The starting design was a 66-residue minibinder that sat against an Smr domain-containing protein from Suillus placidus, with its first helix laid along a target helix and its first strand paired with a target strand. Every structure and binding outcome described here is a computational prediction, not a measured result.

Target sequence: MPVAIGSHERPATRAPEVPVAHVVIDPHEDPKSLRLKATQEGDRMGKCFKERNEAKARNEQQRAKELTHRGEAHRVNMMLLDKEASAKIFQENNQDRRNEVDLHGLYVSEARSYFDISVQGARDRKESSLRVIVGKT

Starting binder sequence: SKEKKILEIFKDLLERLMELLKDEPELEFIVGPNGVSTPIPDTKHKKEIKKIFEETEKEIKKVLKQ

The predicted pose of the binder on its target:
């Protein structure tokens, strides 16, 4: 039986791309889980931008635009997850502390930001020095 | 201002220590308006930590002289 021709005259519409889901953060989720999810979003972001560059090289401008949008959505998800993780880590490290700030478990950019806040707090409390704790565990 | 310059020196010190010690136990150090200090741990990075603090102290003293 010959193949029906009508199904081949116009290229099929591309399958709809699955939208990047907005991350929903459980307020009780532990920081390790949030950090893992952020890493996964970062990996997905990297894949999108790599594929975007390949699409640009092949003059697939609409595909490249779609991949840019998807990559940026993964970046936003990653940043929200890391922001929540860093807030939980900082809060858990620094309950009821005076004259000190414990920055372990934070990325450098996060630690610099929390350090600024902690120095201003020490100045507001008129403390002459601040003990700073860094490192992994 | 001197305070802003010293704060940036403290943040650079923090960054250098975090990069050096990412695989190490916690380090603590003290910052204040006239300097920084740490009990230097007996780790494989002892010499590098000592150098970082000596350089940081020199930069702080330079700012305070201005």
């Amino acid at each position: 039986m010959p193949v029906a021709i009508g199904s081949h005259e116009r290229p099929a519409t591309r399958a709809p791309e699955v939208p990047v889901a907005h991350v929903v953060i459980d307020p009780h989720e532990d920081p390790k889980s949030l950090r893992l999810k952020a890493t996964q979003e970062g990996d997905r972001m990297g894949k999108c931008f790599k594929e975007r560059n390949e699409a640009k090289a092949r003059n697939e401008q609409q595909r490249a635009k779609e991949l840019t949008h998807r990559g940026e959505a993964h970046r936003v998800n990653m940043m929200l997850l890391d922001k929540e993780a860093s807030a939980k880590i900082f809060q858990e490290n620094n309950q009821d502390r005076r004259n000190e700030v414990d920055l372990h478990g934070l990325y450098v950019s996060e630690a610099r930001s929390y350090f600024d806040i902690s120095v201003q707090g020490a100045r507001d409390r008129k403390e002459s020095s601040l003990r700073v704790i860094v490192g992994k565990t | 201002s001197k305070e802003k310059k010293i704060l940036e020196i403290f943040k650079d010190l923090l960054e250098r220590l975090m990069e050096l010690l990412k695989d190490e136990p916690e380090l603590e150090f003290i910052v204040g308006p006239n300097g920084v200090s740490t009990p230097i741990p007996d780790t494989k990075h002892k010499k590098e930590i000592k150098k970082i603090f000596e350089e940081t102290e020199k930069e702080i003293k330079k700012v305070l002289k201005q």

On the binder's first helix, L7, F10, L14 and M18 covered a hydrophobic surface formed by the target's L103, V108, A111, F115, V119 and V134. The binder's E8, D12 and E15 made salt bridges to target R112, and its K11 made one to target D116. Along the binder's strand, L27, F29 and V31 formed backbone hydrogen bonds with target V134, V132 and L130, respectively. Below, mutated positions are always the binder's, and each mutant was built on and compared with the incumbent, the best design up to that point.

The first mutant was E15M/L27M. Helix residue E15 had touched target V108 and paired with R112, while strand residue L27 had bonded to V134 through its backbone. The mutant ranked about level with the starting design, which remained the incumbent. M15 kept the V108 contact without the salt bridge, and M27 kept the backbone bond. Since E8 and D12 also reached R112, one acidic partner may have been dispensable.

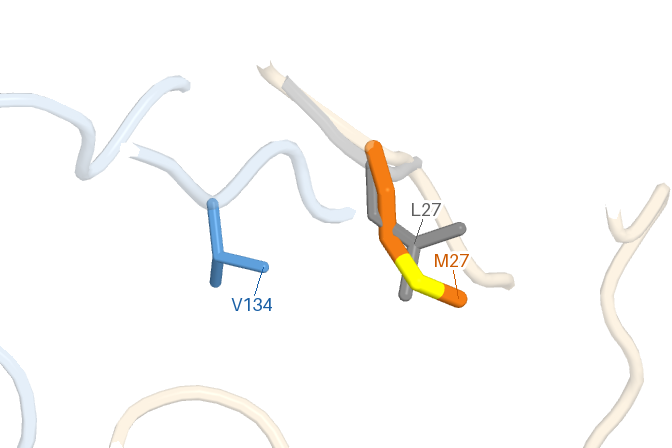
L27M beside target V134, with the old side chain in gray, the new one in orange and the target in blue. Here and below, any dashes link polar atoms that lie close in one sampled model; the text goes by what most predictions agree on, which may be fewer bonds.

P25E/E26K changed the loop leading into the strand. P25 had only grazed target G135, and E26 had rested on I133, close to the like-charged D102. Computed binding went up sharply, and this mutant became the incumbent. Both new residues formed backbone hydrogen bonds with target K136, and K26 retained the I133 contact. The lysine probably relieved repulsion from D102, and removing proline may have let the loop extend the strand pairing, though the two effects were not separated.

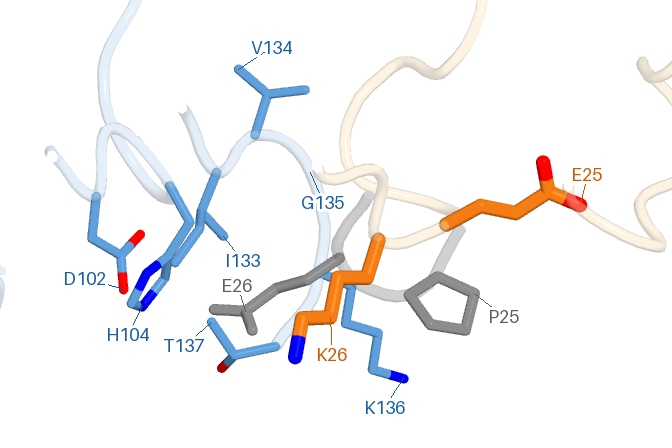
E26K and P25E with target D102, H104 and I133 through T137.

In K26N/L27D/E28P/V36I, three mutations fell in a row. K26 had contacted target I133 and K136, L27 had bonded to V134, and E28 had touched I133 and paired with R131; V36, on the second strand, had no regular partner. By the model, the mutant was far less likely to bind, and it could not be placed reliably on the target. A proline within the pairing strand was a plausible cause, since it restricts the backbone and lacks an amide hydrogen.

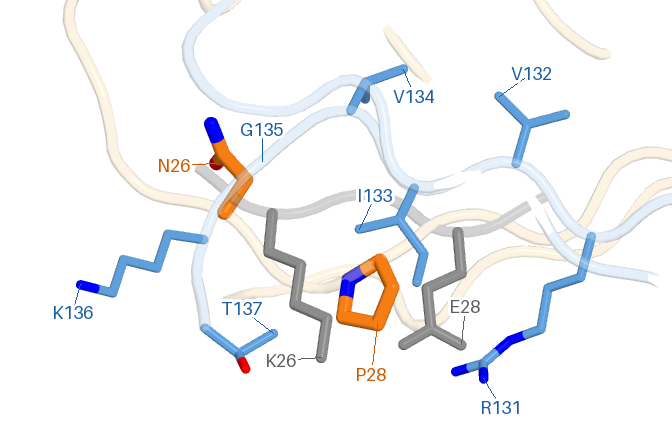
K26N and E28P alongside target R131 through T137.

K26Y/V31N altered both ends of the strand. K26 had met target I133 and K136, and V31 had lain against F115 and V132 while bonding to L130. The mutant underperformed badly in silico. Y26 still touched I133, but neither it nor E25 bonded to K136, and N31 kept only its backbone bond. Losing the positive charge at 26, or putting a polar amide beside a hydrophobic patch, could each have contributed.

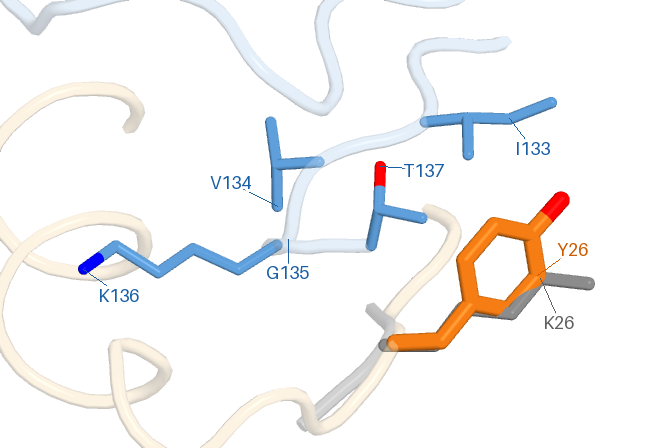
K26Y near target I133 through T137.

Next came I6Q/L7E/E15M/I30P. I6 had made no lasting contact, L7 had covered target F115 and V119, E15 had met V108 and R112, and I30 had brushed S129 to R131. The set was predicted to destabilize the complex severely, and no dependable binding mode emerged. E15M had been tolerated earlier, so suspicion fell more on the charge introduced at hydrophobic position 7 and the proline in the strand.

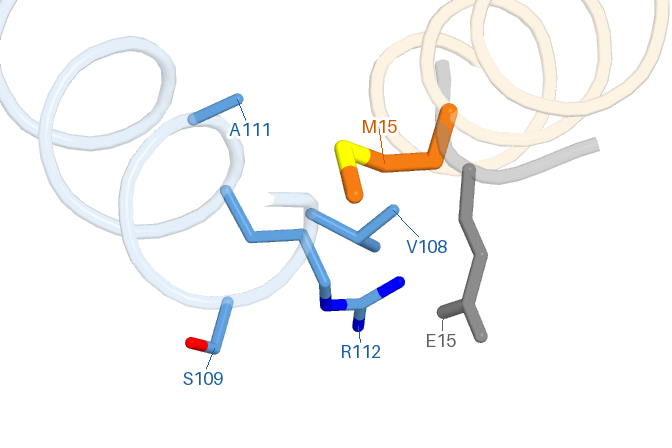
E15M, laid onto the earlier design's pose, with target V108, S109, A111 and R112.

L27A/I40A shortened two side chains. L27 had bonded to target V134 through its backbone, and loop residue I40 had no steady contact with the target. This mutant ranked higher and took over as the incumbent. A27 kept the bond, and the binder's L14, L17 and L21 now reached V134. Contacts from L14 to L103, E25 to K136 and K26 to I133 were lost. The smaller residue at 27 may have let the helix close in on V134, although I40A could also have mattered.

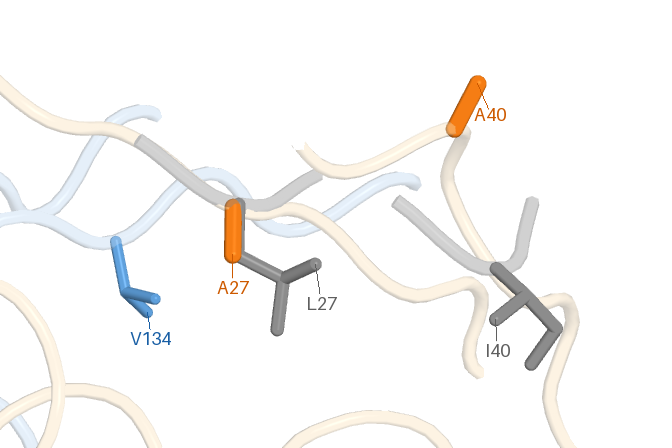
L27A and I40A, with target V134.

E3I/D12S/A27S/F29L touched both helix and strand. E3 and D12 had formed salt bridges with target R123 and R112, A27 had bonded to V134, and F29 had lain against F115 and V132, also bonding to the latter's backbone. Computed binding fell steeply, and the model found no trustworthy placement. Removing two acids together with an aromatic ring probably weakened both the charged rim and the hydrophobic center.

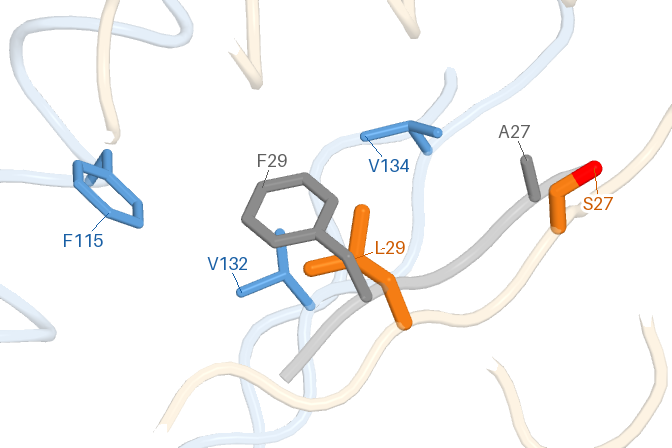
F29L and A27S with target F115, V132 and V134.

L14E/L17M changed the middle of the first helix, where L14 had contacted target A111, R112 and V134, and L17 had also met V134. The pair ranked far lower, with no well-defined complex. Methionine is a mild substitute for leucine, so the likelier cause was the cost of burying a glutamate on a largely nonpolar surface, though neither mutation was tested alone.

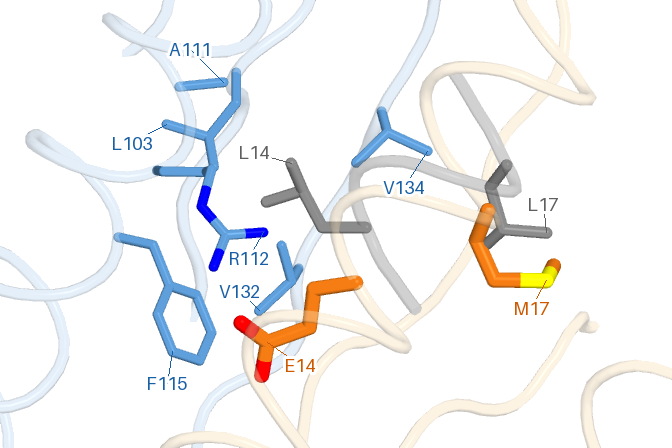
L14E and L17M, laid onto the earlier design's pose, with target L103, A111, R112, F115, V132 and V134.

In F10L/K22P/V31P/T43S, F10 and V31 had both touched target F115, and V31 had also bonded to the L130 backbone. Loop residues K22 and T43 had no regular target partners. The mutant outperformed the incumbent in silico and replaced it. L10 still met F115, whereas P31 gave up the backbone bond and only skimmed L130 and V132. The binder's L21 traded its V134 contact for a hydrogen bond to K136, and K26 regained I133. These contacts did not clearly explain the gain; the prolines may have stiffened the binder in a suitable shape.

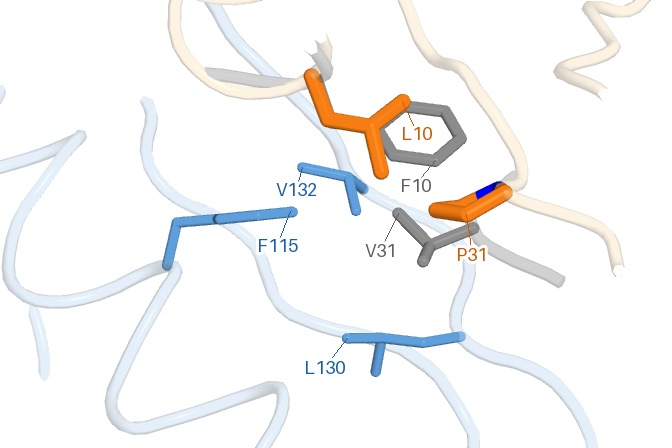
V31P and F10L with target F115, L130 and V132.

E3N/L21F/K26E/A27L followed. E3 had paired with target R123, L21 had bonded to K136, K26 had rested on H104 and I133, and A27 had bonded to V134. The model judged this mutant much less likely to bind and left its position uncertain. It reversed two mutations from earlier successful mutants, so renewed charge repulsion at 26 and extra bulk at 27 were reasonable suspects.

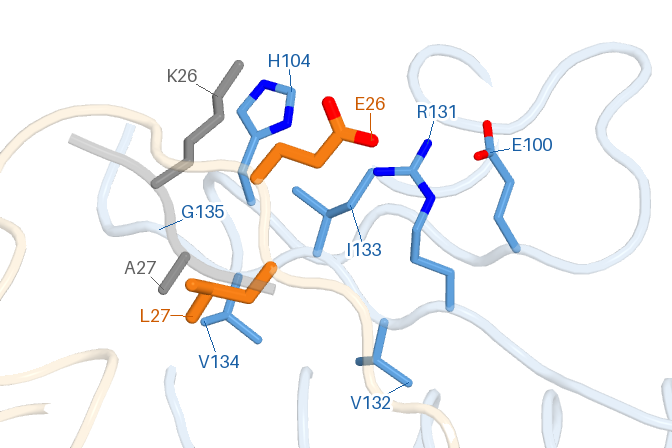
K26E and A27L, laid onto the earlier design's pose, with target E100, H104 and R131 through G135.

E24K/F29Y replaced a loop residue that had scarcely reached target T137 and the strand phenylalanine that had lain against F115 and V132. The mutations were predicted to destabilize the complex strongly, and no reliable arrangement was found. Tyrosine's hydroxyl may have lacked room or a polar partner in that hydrophobic space, but the charge reversal at 24 could not be excluded.

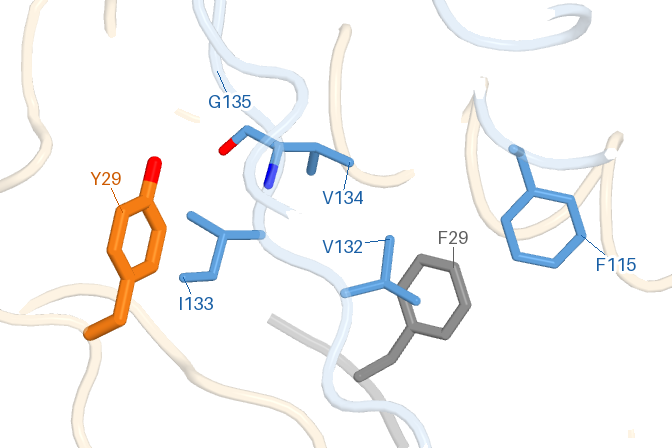
F29Y, laid onto the earlier design's pose, with target F115 and V132 through G135.

In L10R/K26E/A27D/P41F, L10 had touched target F115, K26 had met H104 and I133, A27 had bonded to V134, and P41 had no stable contact. Computed binding went far down, without a credible docked structure. Charges at 10 and 27 probably suited their nonpolar surroundings poorly, and position 26 was again acidic.

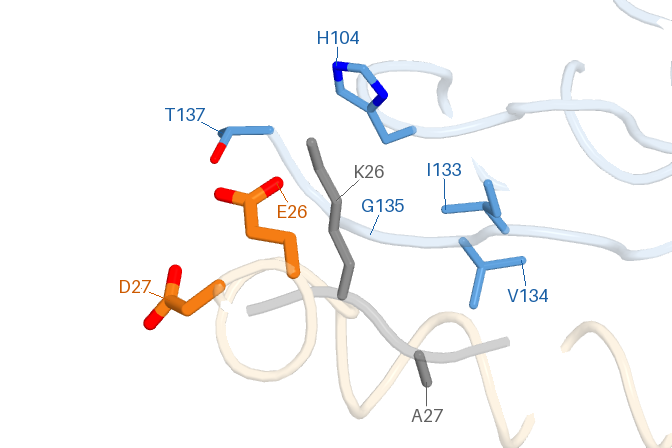
K26E and A27D, laid onto the earlier design's pose, with target H104, I133, V134, G135 and T137.

T38G/E54K changed a loop residue and one on the second helix, neither in steady contact with the target. It performed about as well as the incumbent in silico and was not carried forward. The new residues also stayed clear of the target, which probably explained the small effect, although the binder's L7 lost its F115 contact.

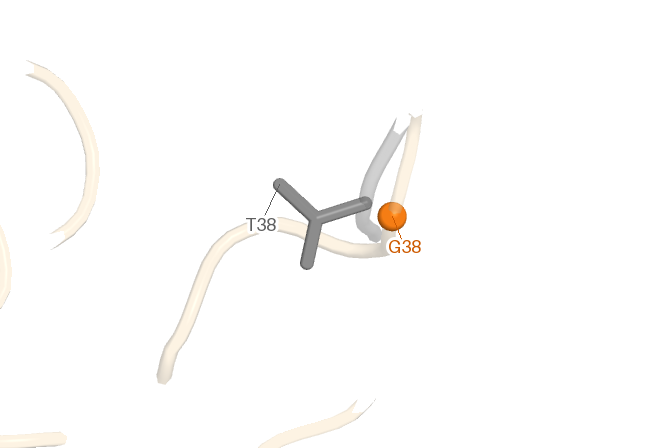
T38G, with no target residue close enough to be drawn.

E54K/L64K placed two lysines on the second helix, at positions that had not engaged the target. The ranking was essentially unchanged, and the incumbent stayed. Neither lysine found a target partner, suggesting that added positive charge mattered little this far from the interface.

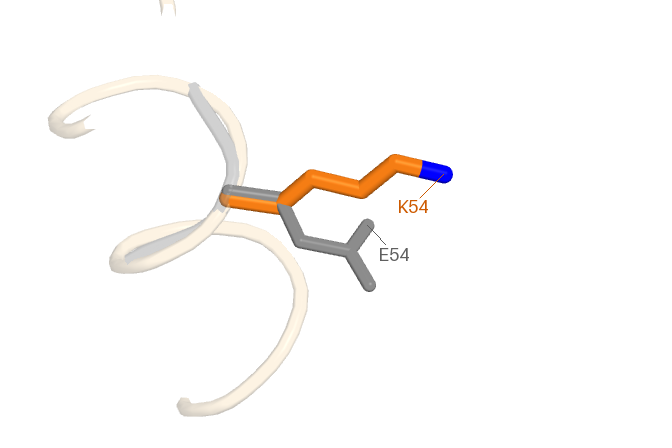
E54K, with no target residue near enough to show.

E3K/L10Y/D12S/E15D lay entirely on the first helix. E3 had paired with target R123, L10 had touched F115, and D12 and E15 had paired with R112, with E15 also meeting V108. The mutant ranked much lower. Y10 still touched F115, D15 retained both partners, and the binder's P31 gained contact with V132. However, K3 lost R123 and S12 hardly reached R112. Two missing salt bridges and a more positive helix facing these arginines were a likely explanation.

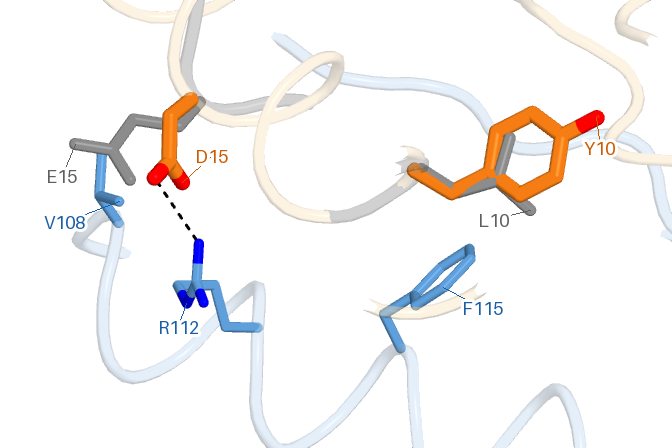
E15D and L10Y with target V108, R112 and F115.

A27Q/F29Y changed the strand residues that had bonded to target V134 and V132, with F29 also lying against F115. By the model, binding became far less likely, and the binder had no dependable position. Both mutations added size and polarity to the same face of the strand. This second loss involving F29Y strengthened the case against tyrosine without isolating it.

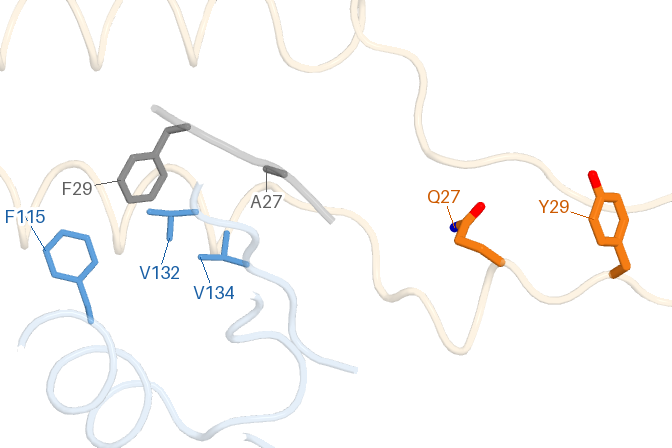
F29Y and A27Q, laid onto the earlier design's pose, with target F115, V132 and V134.

In K11T/M18F, K11 had lain along target R112, F115 and D116, hydrogen bonding with R112 and forming a salt bridge with D116. M18 had covered V108, A111 and V134. The mutant underperformed by a wide margin in silico. F18 added contacts with L103 and G135, and the binder's L21 and E24 reached V134 and T137. Yet T11 kept only a contact with R112, E8 and D12 lost their salt bridges, and L14 left A111. The larger ring may have shifted the helix, or the shorter threonine may have failed to anchor it.

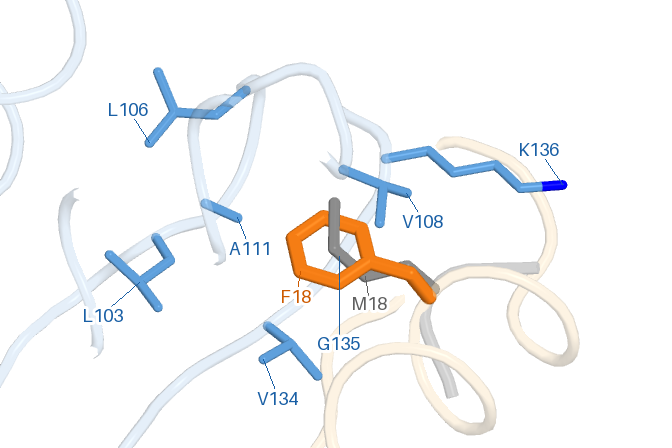
M18F with target L103, L106, V108, A111 and V134 through K136.

L17M/E25R replaced a helix leucine that had touched target V134 and a loop glutamate in slight contact with V134 to K136. Computed binding dropped heavily, and the model could not settle on a complex. R25 might have been repelled by target K136, but L17M had now appeared in two large losses and could not be cleared.

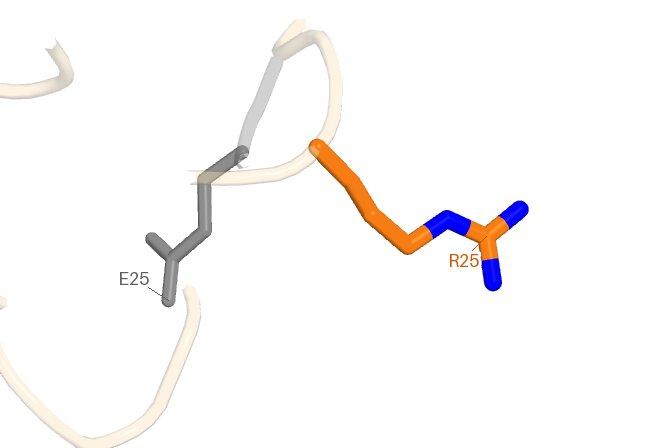
E25R, with no target residue within drawing range.

The best design overall was the one produced by F10L/K22P/V31P/T43S, which also carried P25E/E26K and L27A/I40A. It ranked far higher than the starting design, and its interface was predicted with confidence. Its loop also reached target T137, through hydrogen bonds from D23.

Final binder sequence: SKEKKILEILKDLLERLMELLPDEEKAEFIPGPNGVSTPAPDSKHKKEIKKIFEETEKEIKKVLKQ

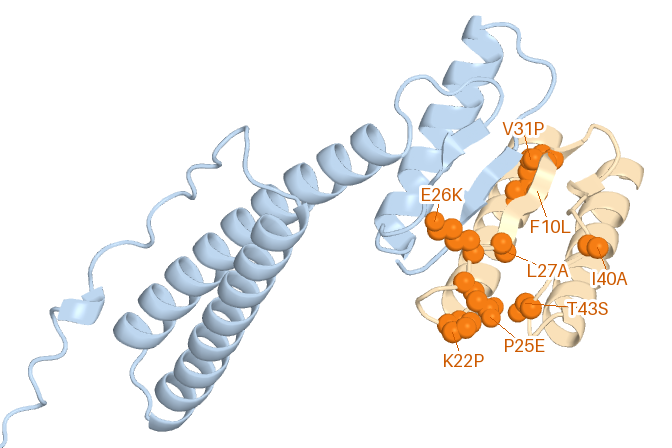
The whole final complex, with the target pale blue, the binder pale orange and side chains that differ from the start as orange spheres.

The predictions favored a binder that covered the target's V108, A111, F115, V119 and V134 with nonpolar side chains: leucines at binder positions 7, 10, 14 and 17, and methionine at 18. Around them, they favored E3 facing target R123, acids at 8 and 12 facing R112, and K11 reaching D116, while the salt bridge from E15 seemed less necessary. The strand did best with a small A27 and an aromatic F29 pairing with target V134 and V132, E28 meeting R131, and lysine at 26 beside H104 and I133.

Mutants ranked poorly when they included charges at 7, 10, 14 or 27, an acid at 26, proline at 28 or 30, or leucine or tyrosine at 29, and when they removed the acids at 3 and 12 together. Proline was accommodated at 22 and 31, and the changes at 38, 54 and 64 made little difference. Because every mutant combined several mutations, these predicted preferences were firmer for the combinations than for any single residue.